Q: The target is bacterial ribosome-binding factor A: MSRRTLQIASTIERAVAEILARGLNDPRMKGMPTITSVDVKEDFSVATIAVTILPEESESVTLHALRAASGYIRRRAMKQVHLREMPRIEFVLDTGLKNQARVLELLNRAAQERAQRSGEDREGEDAQEDGHGENLA

The starting binder is a nanobody, numbered sequentially along its chain: QVQLVESGGGLVQAGGSLRLSCAASGSISSINVMGWYRQAPGKERELVAAIELYNDRAYYADSVKGRFTISRDNAKNTVYLQMNSLKPEDTAVYYCAAVNLALEIFYWGQGTQVTVSS

Predicted structure:
């Protein structure tokens, strides 16, 4: 990243961290997200915010809530730090050291499971998950 | 929606090299891991190599360690598999995968044939 994008990433990190610390009023926020990095593309089109979420069993629902709120979080961050132009915010899960074994387990499990191709099979076939059991197989 | 475009497969003699490429497009902001799987005739699909997009941590199957290298470019949209010292047992269809770890969703390419002749 350029010097300018690093400065913007640091500003975004602080603003979004404060917003997350105060909490979102969303019952799907079952876990506690912590920002681990912010990467701003050189064209300023997107800021990718990596988070860890604890406890582990709440990762999926909490990340879903964060993504659903990304527009709201972007708008609050803009007003909080008085930025005129702000990249689109996208949340991703940080798969650093603490998730290495989990990542490898998931990758090996996928070798043996039915593949989802290009997102065409996005409809739920298995309803036994909390509305997402179609990927359980 | 995520689309994956693979290239670089082909026929090569044992001891040779190939470089596979996979370009991702679409809704790629949620993708945390990209990698390569392979499936030889009569065998189960297996993980070959994968890379985490935010920290560049790489994972390799034991059978390819020291011979294959996974990497990505600075744009974070394309991954490469450099395959050196190829053996006939590396013959397989190689599939690119992109992974949303949080939702446990995998996106797959169409596959590219790699054939290593002795």
């Amino acid at each position: 990243m350029s010097r300018r994008t690093l400065q913007i990433a640091s500003t975004i990190e602080r603003a979004v961290a404060e917003i997350l610390a105060r909490g979102l009023n969303d019952p799907r926020m079952k876990g506690m997200p912590t920002i681990t990095s912010v990467d701003v593309k050189e064209d300023f089109s997107v800021a990718t915010i990596a988070v860890t979420i604890l406890p582990e069993e709440s990762e999926s629902v909490t990340l879903h809530a964060l993504r659903a709120a990304s527009g709201y979080i972007r708008r609050r961050a803009m007003k909080q730090v008085h930025l005129r132009e702000m990249p689109r915010i996208e949340f991703v899960l940080d798969t650093g050291l603490k998730n290495q074994a989990r990542v490898l387990e998931l990758l090996n499990r996928a070798a043996q499971e039915r593949a989802q191709r290009s997102g065409e099979d996005r409809e739920g076939e298995d309803a036994q998950e909390d509305g997402h059991g179609e990927n359980l197989a | 929606q995520v689309q994956l475009v693979e290239s670089g497969g082909g026929l090569v003699q044992a001891g040779g090299s190939l470089r596979l490429s996979c370009a991702a497009s679409g809704s790629i902001s949620s993708i945390n891991v990209m990698g390569w799987y392979r499936q030889a005739p009569g065998k189960e699909r297996e993980l070959v190599a994968a890379i985490e997009l935010y920290n560049d941590r790489a994972y390799y199957a034991d059978s390819v360690k020291g011979r294959f290298t996974i990497s990505r470019d600075n744009a974070k949209n394309t991954v490469y598999l450099q395959m050196n010292s190829l053996k006939p047992e590396d013959t397989a269809v190689y599939y690119c995968a992109a992974v949303n770890l949080a939702l446990e969703i995998f996106y797959w390419g169409q596959g590219t044939q790699v054939t290593v002749s002795s």

A: All structures and outcomes here are computed predictions, and none has been confirmed by experiment.

Q: Are S30T, Y54R and R57I together predicted to strengthen binding?

A: No, predicted binding stays about the same. The starting design has no reliable placement on the target, so there are no old contacts to compare. In the candidate, I57 in CDR2 rests against target Q100, while T30 in CDR1 and R54 in CDR2 find no lasting partner. The starting design remains the reference.

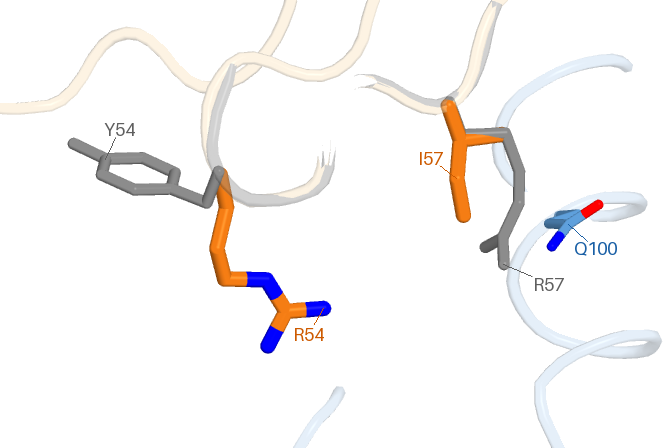
Y54R and R57I near target Q100, with old side chains in gray, new ones in orange and target residues in blue. In every panel, a dashed line is a polar contact in that particular model; the text follows the consensus of the predictions, so the two can differ.

Q: Quick sanity check on N32D: predicted gain, loss, or wash?

A: Gain. The binder now settles into a defined pose, with D32 in CDR1 forming a salt bridge to R67 on a target helix. Aspartate is about the size of asparagine but negatively charged, which probably gives the loop an anchor on that arginine. This candidate becomes the reference.

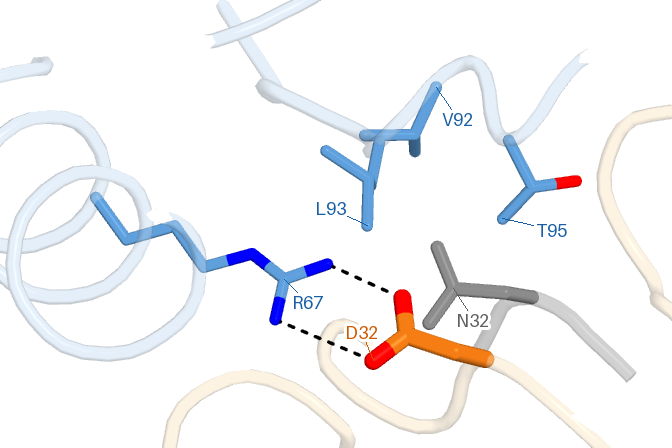
N32D with target R67, V92, L93 and T95.

Q: Describe the change in predicted affinity from S29Y, Y59V and L101F together.

A: Predicted affinity falls, and the pose becomes uncertain. In the reference, binder S29 only grazes target E90, Y59 in CDR2 lies against target Q100, V103 and L104, and L101 in CDR3 makes a backbone hydrogen bond to target S60. Valine may cover too little of that surface, or the new rings may crowd their surroundings, but the effects cannot be separated. The reference stands.

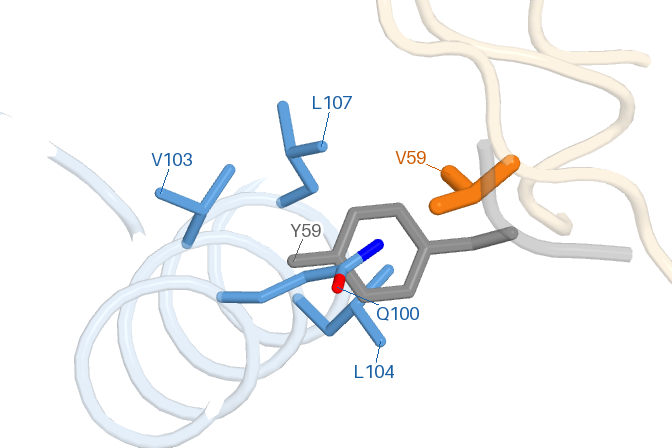
Y59V with target Q100, V103, L104 and L107.

Q: With R57N, L101I and E104Q, would you expect a stronger or weaker binder?

A: Weaker, with no dependable pose. In the reference, binder R57 hydrogen-bonds to target T95 and leans on Q100, while the L101 backbone and E104, both in CDR3, hydrogen-bond to target S60. The candidate shortens one side chain, reshapes another and neutralizes the third. Any of these could be responsible, and none is kept.

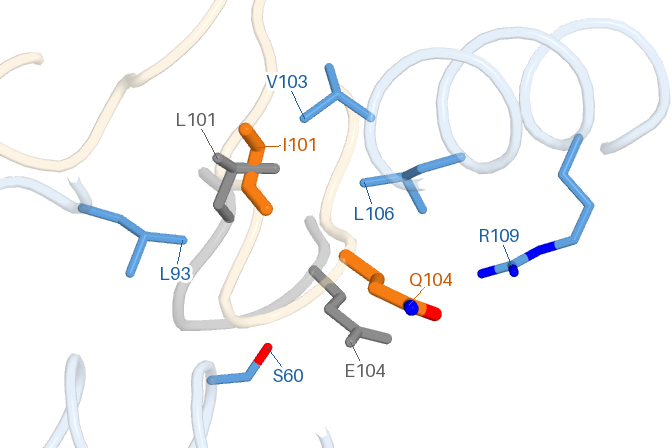
E104Q and L101I with target S60, L93, V103, L106 and R109.

Q: Does S29D strengthen binding in the prediction?

A: No, it stays about the same. The CDR1 serine just brushes target E90. Aspartate gains a salt bridge with target R88 but also brings its negative charge close to E90, so attraction and repulsion may cancel. The reference keeps serine.

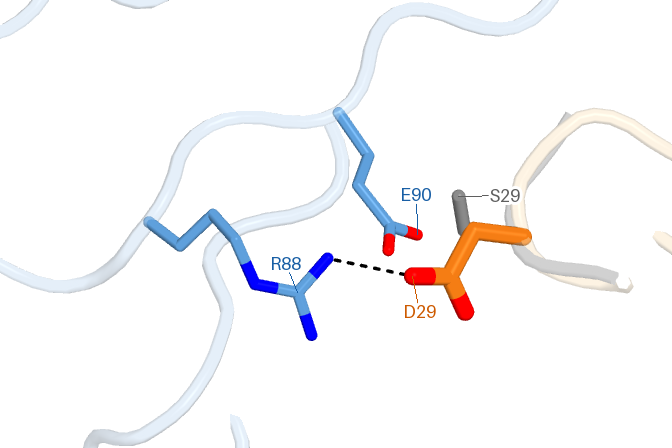
S29D with target R88 and E90.

Q: What about S30D, E52Q and I105V together: predicted gain, loss, or wash?

A: Gain. Binder S30 hardly reaches target R67, whereas D30 forms a salt bridge with it. In CDR2, Q52 keeps the glutamate's hydrogen bond and packing with target T95 and adds a hydrogen bond to the target's L93 backbone, something an amide can do as a donor. Position 105 in CDR3 has no stable contact either way.

The pose also moves, costing binder Y54 its hydrogen bond to target S37, binder R57 its contact with target Q100, and binder F106 its contact with target L106. The new polar interactions plausibly outweigh these losses, though no single substitution can take the credit. All three enter the reference.

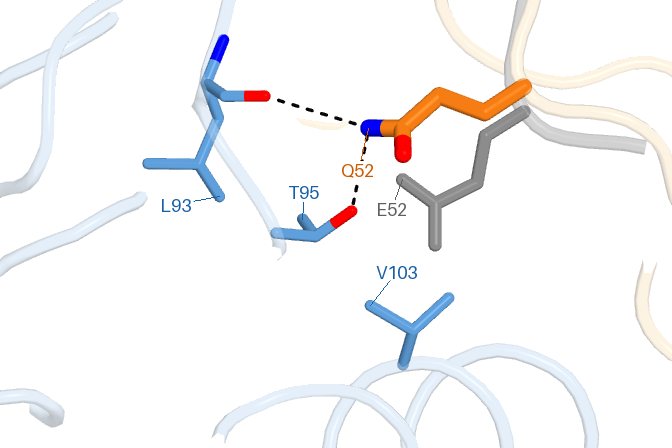
E52Q with target L93, T95 and V103.

Q: How does predicted affinity change with Y59H?

A: It holds steady. The tyrosine spans target Q100, V103 and L104, while the smaller histidine touches only L104. The binder shifts, and its framework W108 leaves target A111. Losing these contacts at no clear cost suggests that the full reach of tyrosine is dispensable. The reference is unchanged.

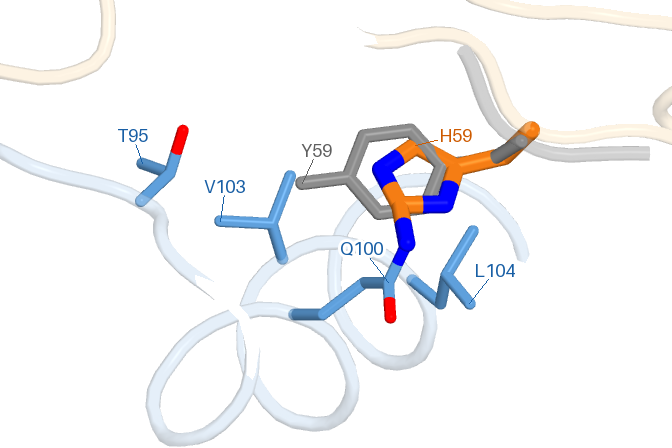
Y59H with target T95, Q100, V103 and L104.

Q: If L101V were made, would the predicted binder be stronger or weaker?

A: Much weaker, and it no longer docks reliably. Binder L101 hydrogen-bonds to target S60 through its backbone, which valine could also do, so that bond alone does not explain the result. Valine is shorter and branches next to the backbone, which may disturb the packing or shape of CDR3. That would also fit the earlier candidate containing isoleucine here. Leucine stays.

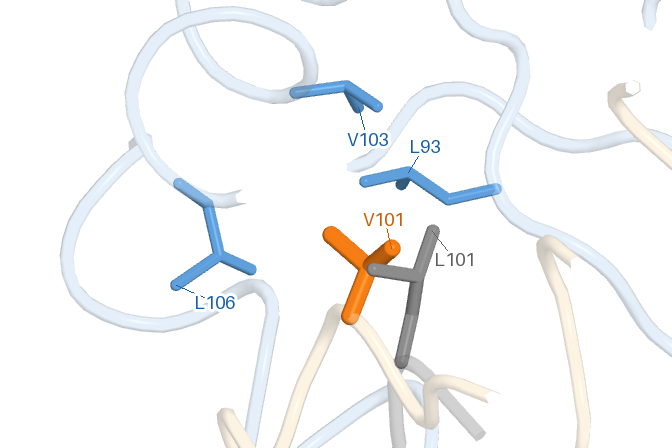
L101V with target L93, V103 and L106.

Q: Is Y54R on its own predicted to strengthen binding?

A: No, predicted binding gets far weaker and the pose dissolves. Binder Y54 lies on A50 and V92 in the target's strands and hydrogen-bonds to target D94. A flexible, charged arginine probably suits that nonpolar patch poorly, even with an aspartate nearby. The first candidate carried Y54R without an overall penalty, but its parent had no settled interface to lose. The reference keeps tyrosine.

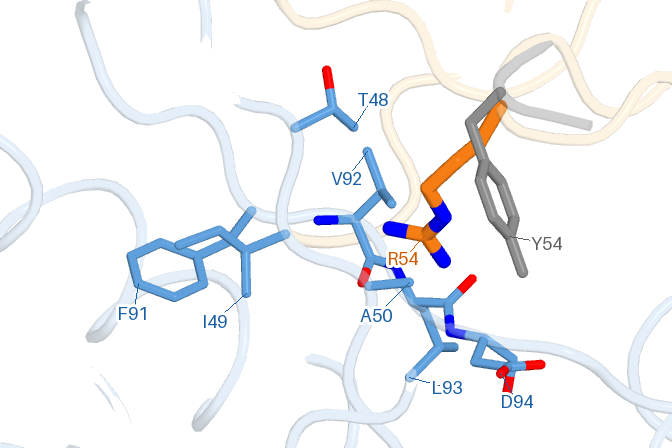
Y54R with target A50, V92, D94 and their neighbors.

Q: Quick check on R57P: predicted gain, loss, or wash?

A: Gain. Binder R57 hydrogen-bonds to the backbone of target T95, and proline gives this up to sit against target Q100. As the pose adjusts, binder D30 adds a backbone hydrogen bond to target R67, Y54 regains target S37, and F106 returns to target L106. Meanwhile, binder A102 slips off target R67, and W108 off target A111. Proline restricts the backbone, so it may hold CDR2 in a shape that seats the whole binder better. This is the new reference.

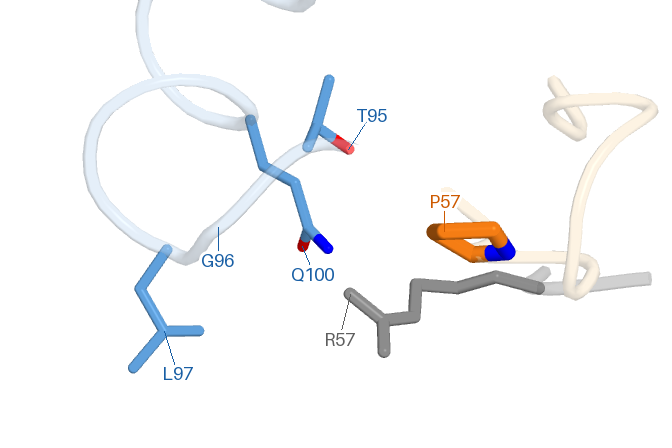
R57P with target T95, G96, L97 and Q100.

Q: Describe the change in predicted affinity resulting from D32E.

A: It falls sharply, leaving no trustworthy pose. Binder D32 forms a salt bridge with target R67, and glutamate offers the same charge on a chain one carbon longer. Since neutral asparagine also fared worse, this site appears to need both the charge and the short reach. Aspartate is retained.

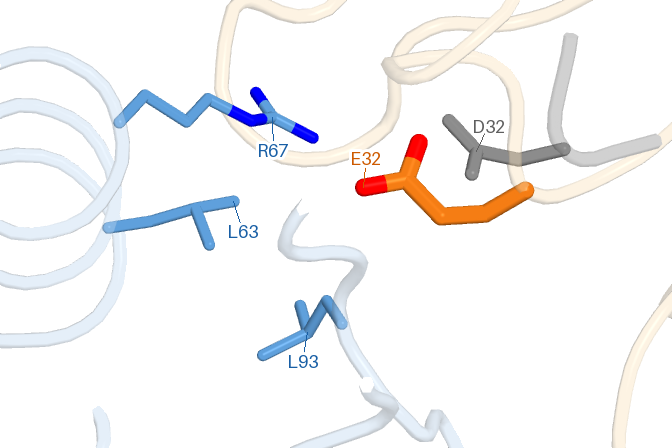
D32E with target L63, R67 and L93.

Q: With P57 in place, would you expect Y54R to give a stronger or weaker binder?

A: Much weaker again, with no clear placement. Here the binder's tyrosine hydrogen-bonds to target S37 and packs against A50, V92 and D94. Its hydrogen-bond partner has changed while the packing persists, which suggests that the flat ring is what arginine fails to replace. The reference stands.

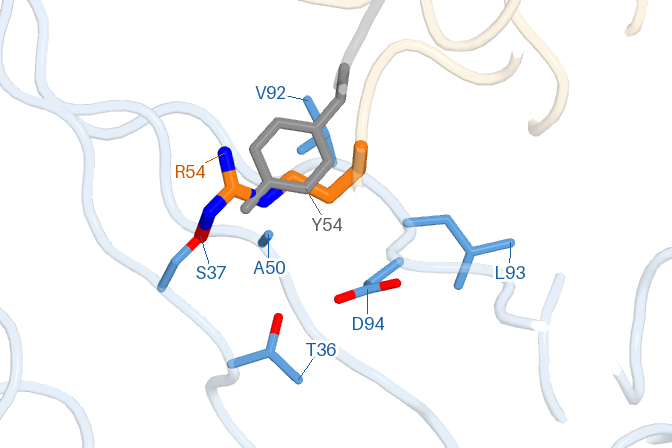
Y54R with target S37, A50, V92, D94 and their neighbors.

Q: Does L103Y strengthen predicted binding?

A: No, it gets far weaker, and the binder loses its defined position. L103 in CDR3 nestles against H64, on the target helix that also carries S60 and R67. Tyrosine can stack with histidine in principle, but its longer, rigid side chain may not fit this spot. Leucine is kept.

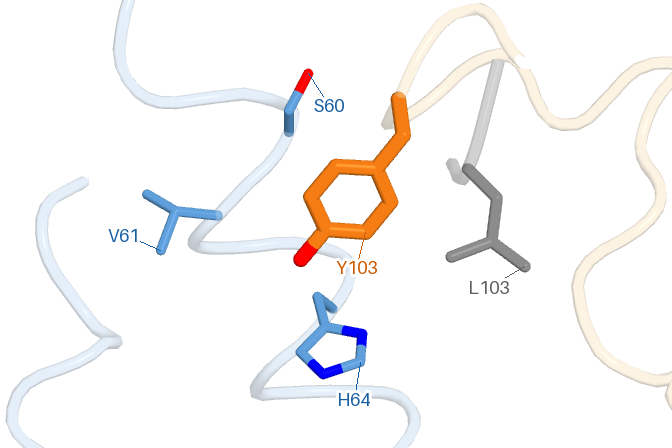
L103Y with target S60, V61 and H64.

Q: And V105P: predicted gain, loss, or wash?

A: Loss. Binder V105 only skims target N135, and proline has no persistent contact, so the effect is probably indirect. The pose shifts, letting binder V99 pack against target L107 and binder N100 hydrogen-bond to target R67. However, binder P57 leaves target Q100, and binder F106 leaves target L106 and L136. Proline may bend CDR3 enough to unseat the phenylalanine next to it. Valine stays.

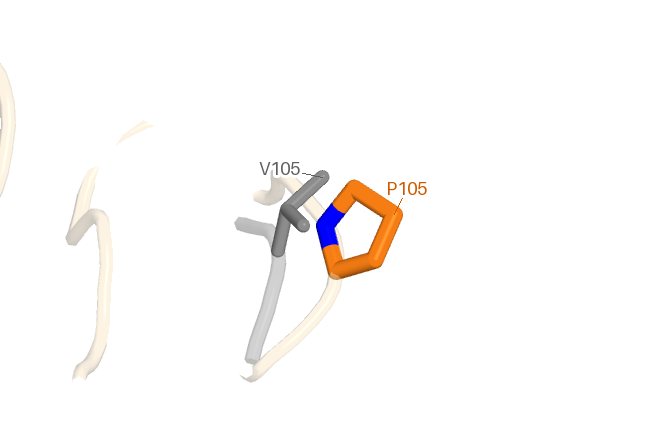
V105P, with no target residue near enough to be drawn.

Q: What happens to predicted affinity with Y59H in the current reference?

A: It rises. As before, histidine keeps target L104 and gives up Q100 and V103. This time, binder framework R45 gains packing on target A111, and binder Q52 trades its contacts with target T95 for a hydrogen bond to the L93 backbone. Binder P57 loses target Q100.

These exchanges do not clearly explain the gain. The background differs from the earlier Y59H candidate only by R57P, so the smaller ring seems to help once proline is present in CDR2. This candidate becomes the reference.

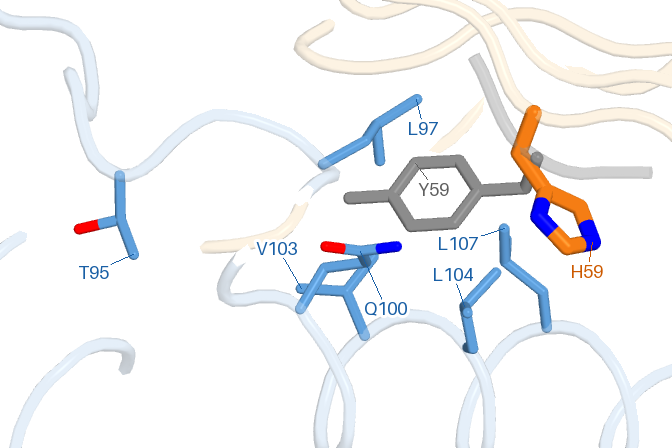
Y59H with target Q100, V103, L104 and their neighbors.

Q: If S29D were made now, would you expect a stronger or weaker binder?

A: Neither; it is predicted to be comparable to before. Binder S29 again has only glancing contact with target E90, and aspartate puts a like charge beside it, this time without the salt bridge to target R88. Binder P57 picks up target G96. With or without that bridge the outcome is similar, suggesting that this peripheral site has little influence. The substitution is dropped.

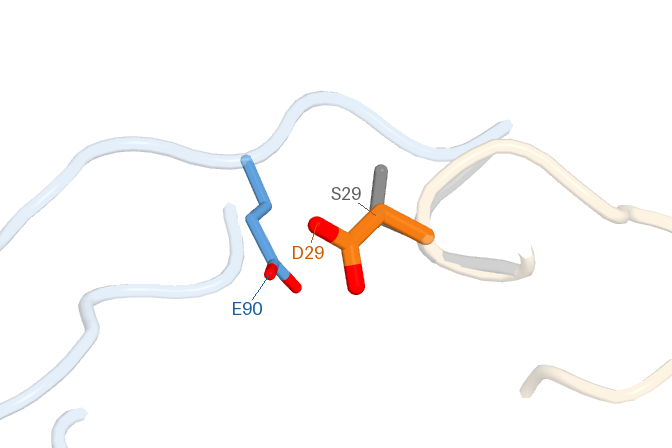
S29D with target E90.

Q: Which design is best overall?

A: The one carrying S30D, N32D, E52Q, R57P, Y59H and I105V. It is predicted to bind far better than the starting design, with moderate confidence in the modelled interface.

Its sequence is: QVQLVESGGGLVQAGGSLRLSCAASGSISDIDVMGWYRQAPGKERELVAAIQLYNDPAHYADSVKGRFTISRDNAKNTVYLQMNSLKPEDTAVYYCAAVNLALEVFYWGQGTQVTVSS

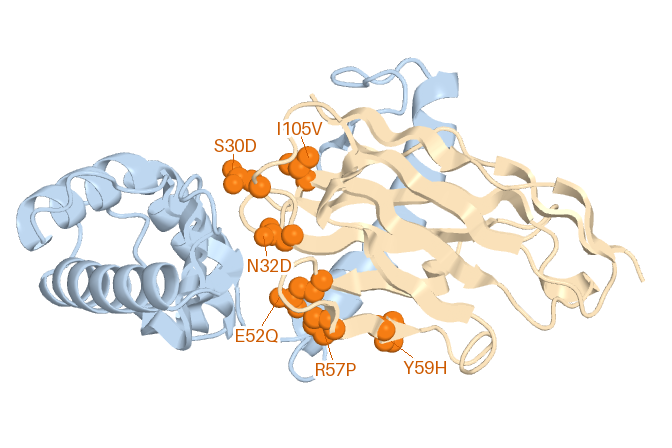
The final complex, with the target in pale blue, the binder in pale orange and side chains that differ from the start as orange spheres.

Q: What does this target want from a binder?

A: The predictions favor short acidic side chains in CDR1 facing target R67: aspartate at 32 most clearly, and aspartate at 30, which was never tested alone. In CDR2 they favor tyrosine at 54 over target A50 and V92, proline at 57, and histidine at 59 alongside that proline. Glutamine at 52 suits the target's L93 backbone, though its contribution was not isolated.

In CDR3 they favor leucine at 101, by target S60 and V103, and leucine at 103, against target H64. Binder E104 pairs with target S60 and R102, and binder F106 covers target L106, L107, A110 and L136. Binder V33 and framework Y37, R45, L47 and W108 extend the interface along the target helix from L107 to R114. The case for these supporting residues rests mainly on modelled contacts.

The predictions argue against lengthening the acid at binder position 32, arginine at 54, valine at 101, tyrosine at 103 and proline at 105, and they show no benefit from a negative charge at 29. At the core of this interface, they favor side chains that match in length and shape as well as in chemistry.